A minibinder against catechol 1,2-dioxygenase

The surface covered by this binder consisted of a short helix, an exposed strand edge and the neighbouring loops of catechol 1,2-dioxygenase from Pseudomonadota. The binder was a 68-residue miniprotein with a helix and a small sheet. All the structures and binding effects here were predicted by computation, not measured in a laboratory.

The target sequence: MTTHDRKPGAVGRRGLLAAIGAAGLCAAAPSSAAAARALPLTAQATEGPYYIDAAKLRSDITEGLAGVPLEVRFTVLDTAGKPLRGLRMDLWHCDAQGRYSGFGEQGEDRSLSFEGRTFLRGSQHADRTGAVAFATIYPGWYAGRTTHIHFKVLNGARTVLTSQFFLPDALSEYLYAQVAGYKRARLRDTLNSTDGIALKAGHTVVGAVREERQRYVATLTLVVDPASSPAAEHPPGPGPNRDAPASGFPGPGEGPPQPSAPEGEARTRAIVPRRA

The starting binder: ESKSSKEYLLEMIEFAQKAADRNGSDVEITIIEEGDEVEVIFIDTGNKKFPNKQTLIIPKSLLPIIQS

Predicted structure:
């Protein structure tokens, strides 16, 4: 149980340590009960001002934008752990510099417009195993928010879940420091632990990330009640463009990123420090 | 200068710690080697309301300065 990596250095090297993980003791009952019984529902989180129901059925949402390759994988289950086939997922997020397609007033001084653009938006339907995947790029950030990816789960026309997918802060910080297309004049100002939306949403929306040779893969299991009716209780916000987001989301960064980056292994090497 | 697997991970830890410092928080980092993979687990200990593990999994074969 080595929780001693509060400082980097030789400690990490030597102490590669079986961290027993704090959870070991609090979970004396493993939990096959939790897996077999009612799984906790994935938490709702605000839609924000940049959702567009554009019905772009596609897995690759990049439209050729440069960025660190990221696949986002969901598995959609009910509370009994049964895969839910046929539910629609919508995914949207900002580009490497924190700007959203489809809207004006983007960028740090709000002078950029991406109206008419559709990058980094897409929809897929869950397959027979409940699986949904999107090919995208790692999101940037904008002032006041931690790094996040927005999504919805829909059953027909009915929204069942609106939420956000949160990525590991250490990976985000590393990429924003090392990858030229992600570097900003300012450092990211908000972590998962200091973002009020992420704090309220909690553990069900923090995904694990795996590095692969040519990309990262972010994975999140979603648990929904497909019969739920949030529209009857309080819909998760207005439709697209109804509340123009003139405030609340300052657009950081200096301009559009460069065109597409190298692919495959070249992209993987580009995310590594220059000495590698 | 070449960069070993240890140096790559130490840089990532350094960036995470600097970000925590800037935000008035603290982070504990655990590195677990399991077979041909490394799990890097980050927990923000400066905020009790967010005790969640944040996990990055790296195959050893992909660490840029390589154990091999």
């Amino acid at each position: 149980m080595t929780t001693h990596d509060r400082k980097p250095g030789a400690v990490g090297r030597r102490g590669l340590l079986a961290a027993i993980g704090a959870a070991g003791l609090c979970a004396a009952a493993p939990s096959s009960a939790a897996a077999a019984r009612a799984l906790p529902l994935t938490a709702q989180a605000t839609e924000g001002p940049y959702y567009i129901d554009a019905a772009k059925l596609r897995s690759d949402i990049t439209e050729g934008l440069a960025g660190v390759p990221l696949e986002v994988r969901f598995t959609v289950l009910d509370t009994a752990g049964k895969p839910l086939r046929g539910l629609r997922m919508d995914l949207w997020h900002c580009d490497a510099q924190g700007r959203y397609s489809g809207f004006g007033e983007q960028g740090e001084d709000r002078s950029l417009s991406f109206e008419g653009r559709t990058f980094l938006r897409g929809s897929q339907h869950a397959d027979r195993t409940g699986a949904v995947a999107f090919a995208t790029i790692y999101p940037g950030w904008y002032a006041g928010r931690t790094t996040h990816i927005h999504f919805k789960v829909l059953n027909g026309a009915r929204t069942v879940l609106t939420s956000q997918f949160f990525l590991p802060d250490a990976l985000s910080e590393y990429l924003y420091a090392q990858v030229a297309g992600y570097k900003r004049a300012r450092l990211r100002d908000t972590l998962n632990s200091t973002d009020g939306i992420a704090l309220k949403a909690g553990h069900t929306v923090v995904g694990a990330v795996r590095e692969e040779r040519q990309r990262y893969v972010a994975t999140l299991t979603l648990v929904v009640d497909p019969a739920s009716s949030p529209a009857a209780e309080h819909p998760p916000g207005p439709g697209p463009n109804r509340d123009a987001p003139a405030s609340g989301f300052p657009g950081p960064g200096e301009g559009p990123p460069q065109p597409s980056a190298p692919e495959g292994e070249a992209r993987t090497r580009a995310i590594v420090p220059r000495r590698a | 200068e070449s960069k070993s697997s240890k140096e790559y991970l130490l840089e990532m830890i350094e960036f995470a710690q600097k970000a925590a410092d800037r935000n008035g928080s603290d982070v504990e980092i655990t590195i677990i080697e399991e077979g041909d993979e490394v799990e890097v687990i980050f927990i923000d200990t400066g905020n009790k309301k967010f005790p969640n593990k944040q996990t990055l999994i790296i195959p050893k074969s992909l660490l840029p300065i390589i154990q091999s």

At the outset, the binder's helix lay along target A170, E173, Y174 and A177, while its third strand paired with the target's strand at V209 and E211. A script chose the edits, applying them each round to the best design so far.

For F50→K, in round one, predicted binding to the target was far lower. The binder's F50, in a loop, had rested against target N192, S193, A198, L199 and V206. With lysine there, no reliable bound arrangement emerged. A flexible, charged side chain was presumably a poor substitute for an aromatic ring on this partly nonpolar patch. The starting design stayed.

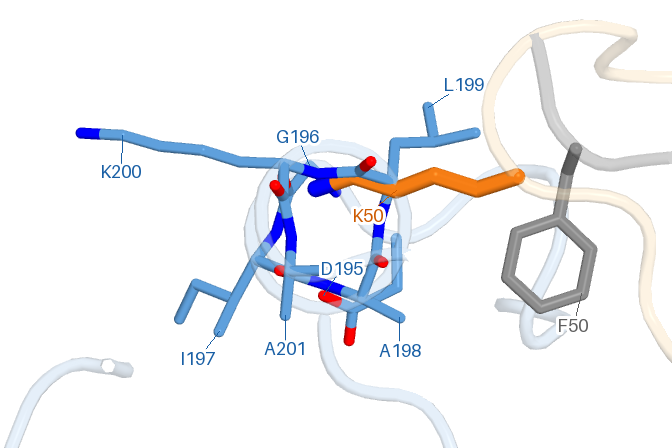
F50→K, overlaid on the earlier pose near target A198, L199 and K200, with the old side chain gray, the new one orange and target residues blue. Dashes in these pictures mark polar contacts in a single prediction; the description keeps to bonds found in a majority of the models.

In round two, modelled engagement of the target by the I29→V variant intensified. The isoleucine, in the binder's first strand, had made no lasting contact with the target. The binder settled differently with valine, which met target I271, while binder F15 left Q178. Since valine is the smaller residue, the gain may have come from the repositioning as much as from the new nonpolar contact. This became the best design so far.

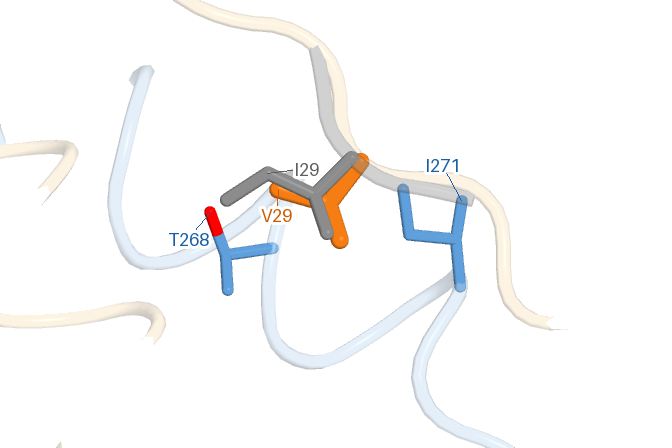
I29→V, with the old binder overlaid on the new pose, near target T268 and I271.

Round three brought I58→L/L62→G/L63→E, and judged against the best design so far, the predicted hold was neither firmer nor looser. Leucine at 58, in the third strand, touched target E211 as isoleucine had. In the following loop, glycine gave up L62's contacts with E211 through R213, and E63 grazed E211. As the binder shifted, its Y8 gained a hydrogen bond to target Y216 and its M12 reached L171, while its L10 left R269. Gains and losses may have cancelled, and the edits were dropped.

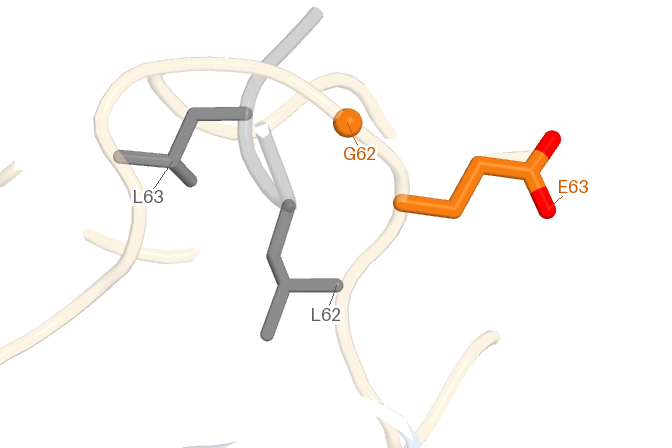
L62→G/L63→E, with the old binder overlaid on the new pose and no target residue near enough to draw.

The round four mutant was F50→K/L62→G/L63→E, and its computed binding was greatly diminished. No dependable complex was found, so the new contacts could not be read. The two edits at 62 and 63 had just been tolerated, whereas F50→K had been damaging alone, making the lost ring beside target L199 and V206 the likely cause. Nothing was carried forward.

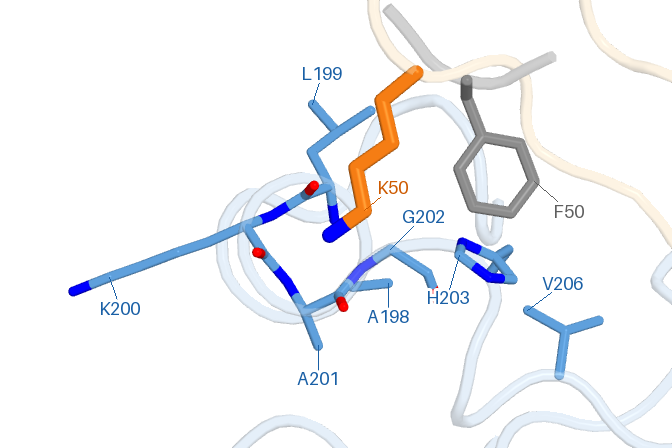
F50→K, overlaid on the earlier pose near target L199, H203 and V206.

When the binder took on L62→G alone in round five, its engagement was predicted to be preserved. Removing the side chain again erased its contacts with target E211, E212 and R213, and again binder Y8 found Y216 and M12 found L171. Leucine apparently gained little from such charged neighbours that a small shift could not replace. The edit was not kept.

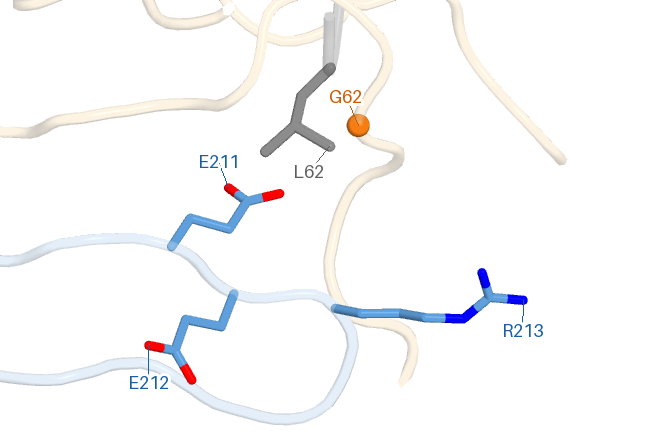
L62→G beside target E211, E212 and R213.

For F15→L, in round six, predicted binding was steady. On the binder's helix, the phenylalanine had covered target E173, Y174 and A177. Leucine lost E173 but retained the tyrosine and alanine, suggesting that a medium-sized hydrophobic side chain was enough here. The best design so far kept F15.

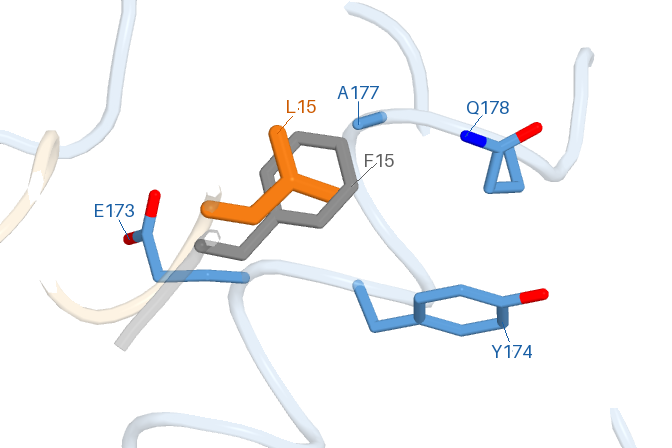
F15→L facing target E173, Y174, A177 and Q178.

In round seven, computed engagement by the D44→E/T45→E/F50→N variant waned sharply. Binder D44, in the second strand, had hydrogen-bonded to target S193, T45 had made no regular contact, and F50 had lain against the adjoining patch. The variant had no convincing docked position. Another polar replacement for F50 fitted the earlier pattern, but lengthening D44 or adding negative charge could also have contributed. All three edits were discarded.

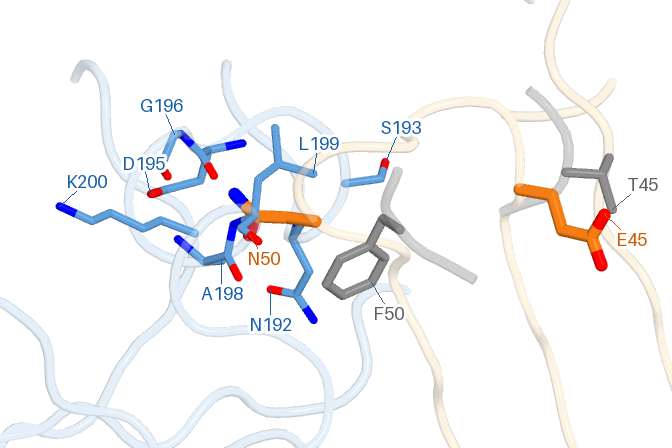
T45→E/F50→N, overlaid on the earlier pose near target N192, S193, D195 and L199.

Round eight tried L62→R, and the modelled hold was about as firm as that of the best design so far. Arginine traded leucine's contacts with target E211 through R213 for a salt bridge to E211. The charges matched, but an exposed ion pair competes with water, which may be why it brought no clear benefit. With glycine also tolerated, position 62 looked permissive, and leucine remained.

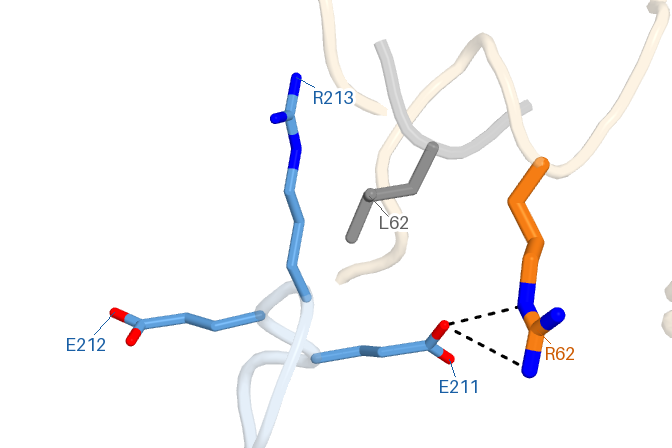
L62→R beside target E211, E212 and R213.

Round nine's mutant was I58→L, with predicted binding preserved. Both isomers lay against target E211, and although the binder shifted, the exact branching of this side chain seemed to matter little. The edit was set aside.

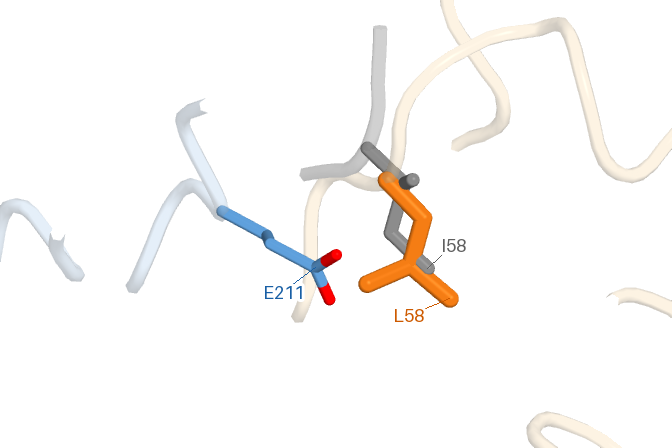
I58→L next to target E211.

With N52→V/L63→E/I65→V in round ten, the binder's engagement was expected to be enhanced. In the third strand, N52 had touched target H203 and V206, whereas valine sat against N192 and S193. Positions 63 and 65 had lacked steady partners, but now E63 made a backbone hydrogen bond to target R274, and V65 brushed R269 and R274. Binder Y8 bonded to Y216 and M12 reached L171, while N47 lost its bond to the S193 backbone. Valine suits a strand, and glutamate suits arginine-rich surroundings, but no edit could be credited alone. All three joined I29→V in the best design so far.

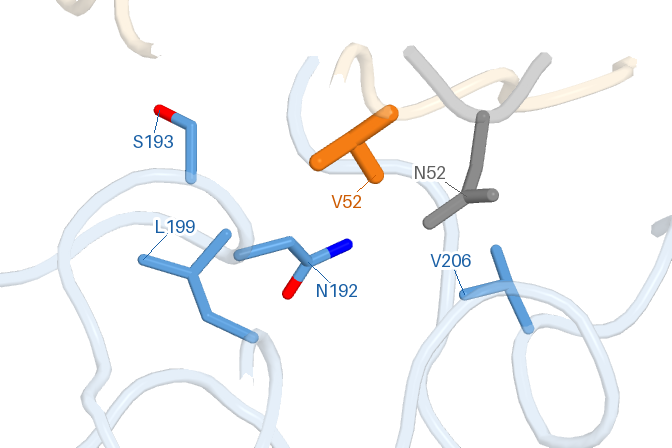
N52→V, with the old binder overlaid on the new pose, near target N192, S193, L199 and V206.

For S25→Y/I57→R/I58→K, in round eleven, predicted binding was far lower. Binder S25, in a loop, had hydrogen-bonded to target S193. I57 had paired its backbone with V209 and E211 and leaned on R210, while I58 only skimmed E211. No trustworthy complex remained. An arginine beside R210 might have been repelled, disturbing the strand pairing, or tyrosine might have been too bulky for the serine's place. The edits could not be separated, and none was kept.

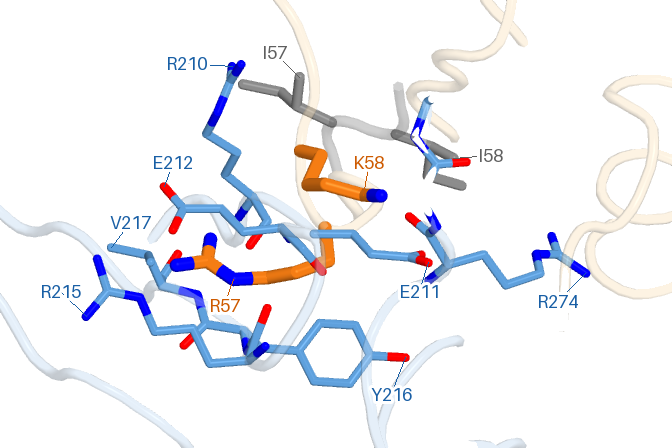
I57→R/I58→K, overlaid on the earlier pose near target R210, E211, R274 and R275.

Round twelve returned to F15→L in the updated binder, and modelled engagement persisted essentially unchanged. Leucine covered target Y174 and A177 just as phenylalanine did, again suggesting that aromaticity was optional. F15 stayed.

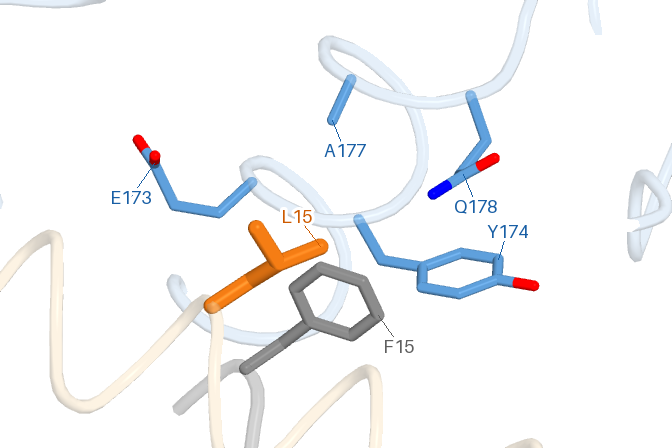
F15→L near target E173, Y174, A177 and Q178.

Round thirteen made K53→E, and judged against the best design so far, the predicted hold was neither tighter nor weaker. Either side chain, on the binder's third strand, made only glancing contact with target V206. So marginal a role probably explained the indifference to charge reversal, and the edit was not adopted.

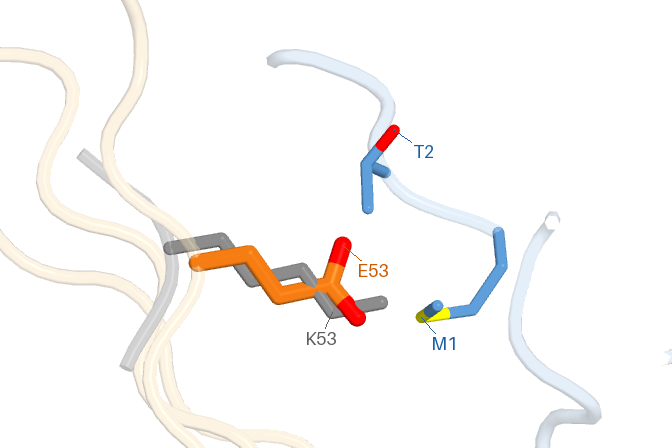
K53→E with target M1 and T2.

The round fourteen mutant was V52→G/P59→N/L62→E, and its computed binding was diminished. Glycine lost V52's contact with target N192 and S193 and only grazed H203. Asparagine kept little of P59's contact with E211, and E62 met R213 in place of E211, R274 and R275. Elsewhere, binder M12 left A170 and S25 lost its bond to S193, though some new contacts formed. Replacing valine and proline with more flexible residues may have loosened the strand at both ends, but the blame could not be divided. The best design so far stood.

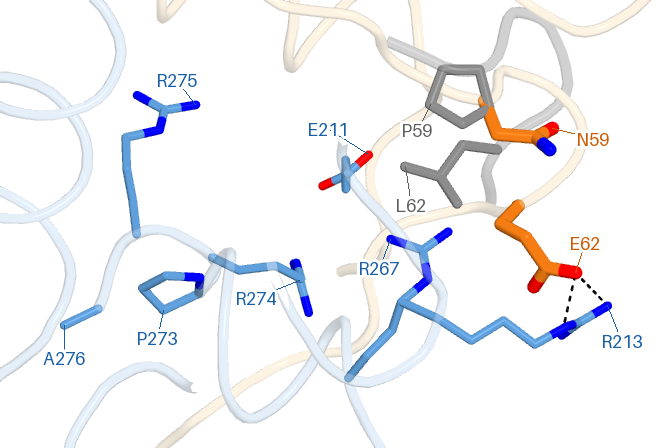
P59→N/L62→E near target E211, R213, R274 and R275.

When the binder took on E63→Q in round fifteen, its engagement was predicted to be preserved. The backbone hydrogen bond to target R274 disappeared, and glutamine found no regular partner. Neither that bond nor the negative charge therefore seemed essential. The edit was not retained.

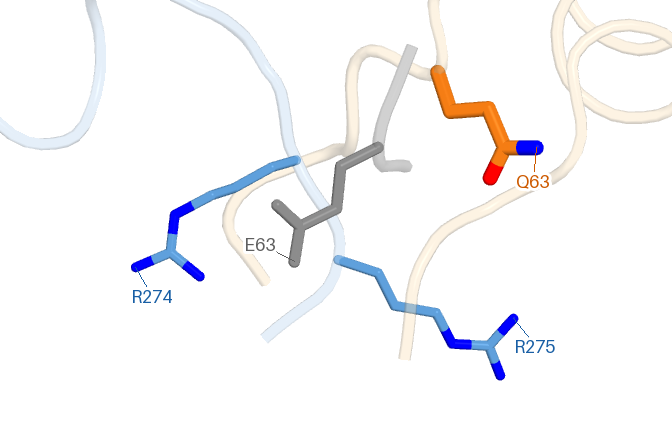
E63→Q beside target R274 and R275.

The best design overall came from round ten and carried I29→V/N52→V/L63→E/I65→V. Its predicted binding was far better than that of the starting binder, and its interface was modelled with confidence.

The final sequence: ESKSSKEYLLEMIEFAQKAADRNGSDVEVTIIEEGDEVEVIFIDTGNKKFPVKQTLIIPKSLEPVIQS

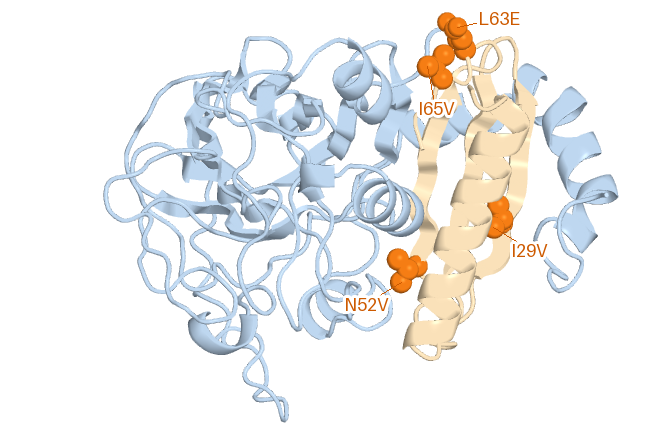
The whole final complex, with the target pale blue, the binder pale orange and side chains that differ from the start as orange spheres.

Taken together, the predictions favored a hydrophobic helix face, with binder Y8, M12, F15 and A16 over target A170, L171, Y174 and A177, and leucine serving equally at 15. Beside it, binder residues 55 and 57 paired their backbones with the target strand at V209 and E211. Polar partners framed this core: binder R22 with target E173, E37 with R210, S25 and D44 with S193, and Q54 with D169 and N192. Most of these were never edited, so their importance was inferred from the models alone.

The predictions also favored valine at binder 29 and, as a group, V52, E63 and V65, while 53, 58, 62 and 63 tolerated some variety. They argued against lysine at 50, and possibly polar residues there generally, although F50 made no steady contact in the final model. More tentatively, they argued against the combinations that put bulk at 25 and positive charge at 57 and 58, or that stripped the third strand of V52 and P59.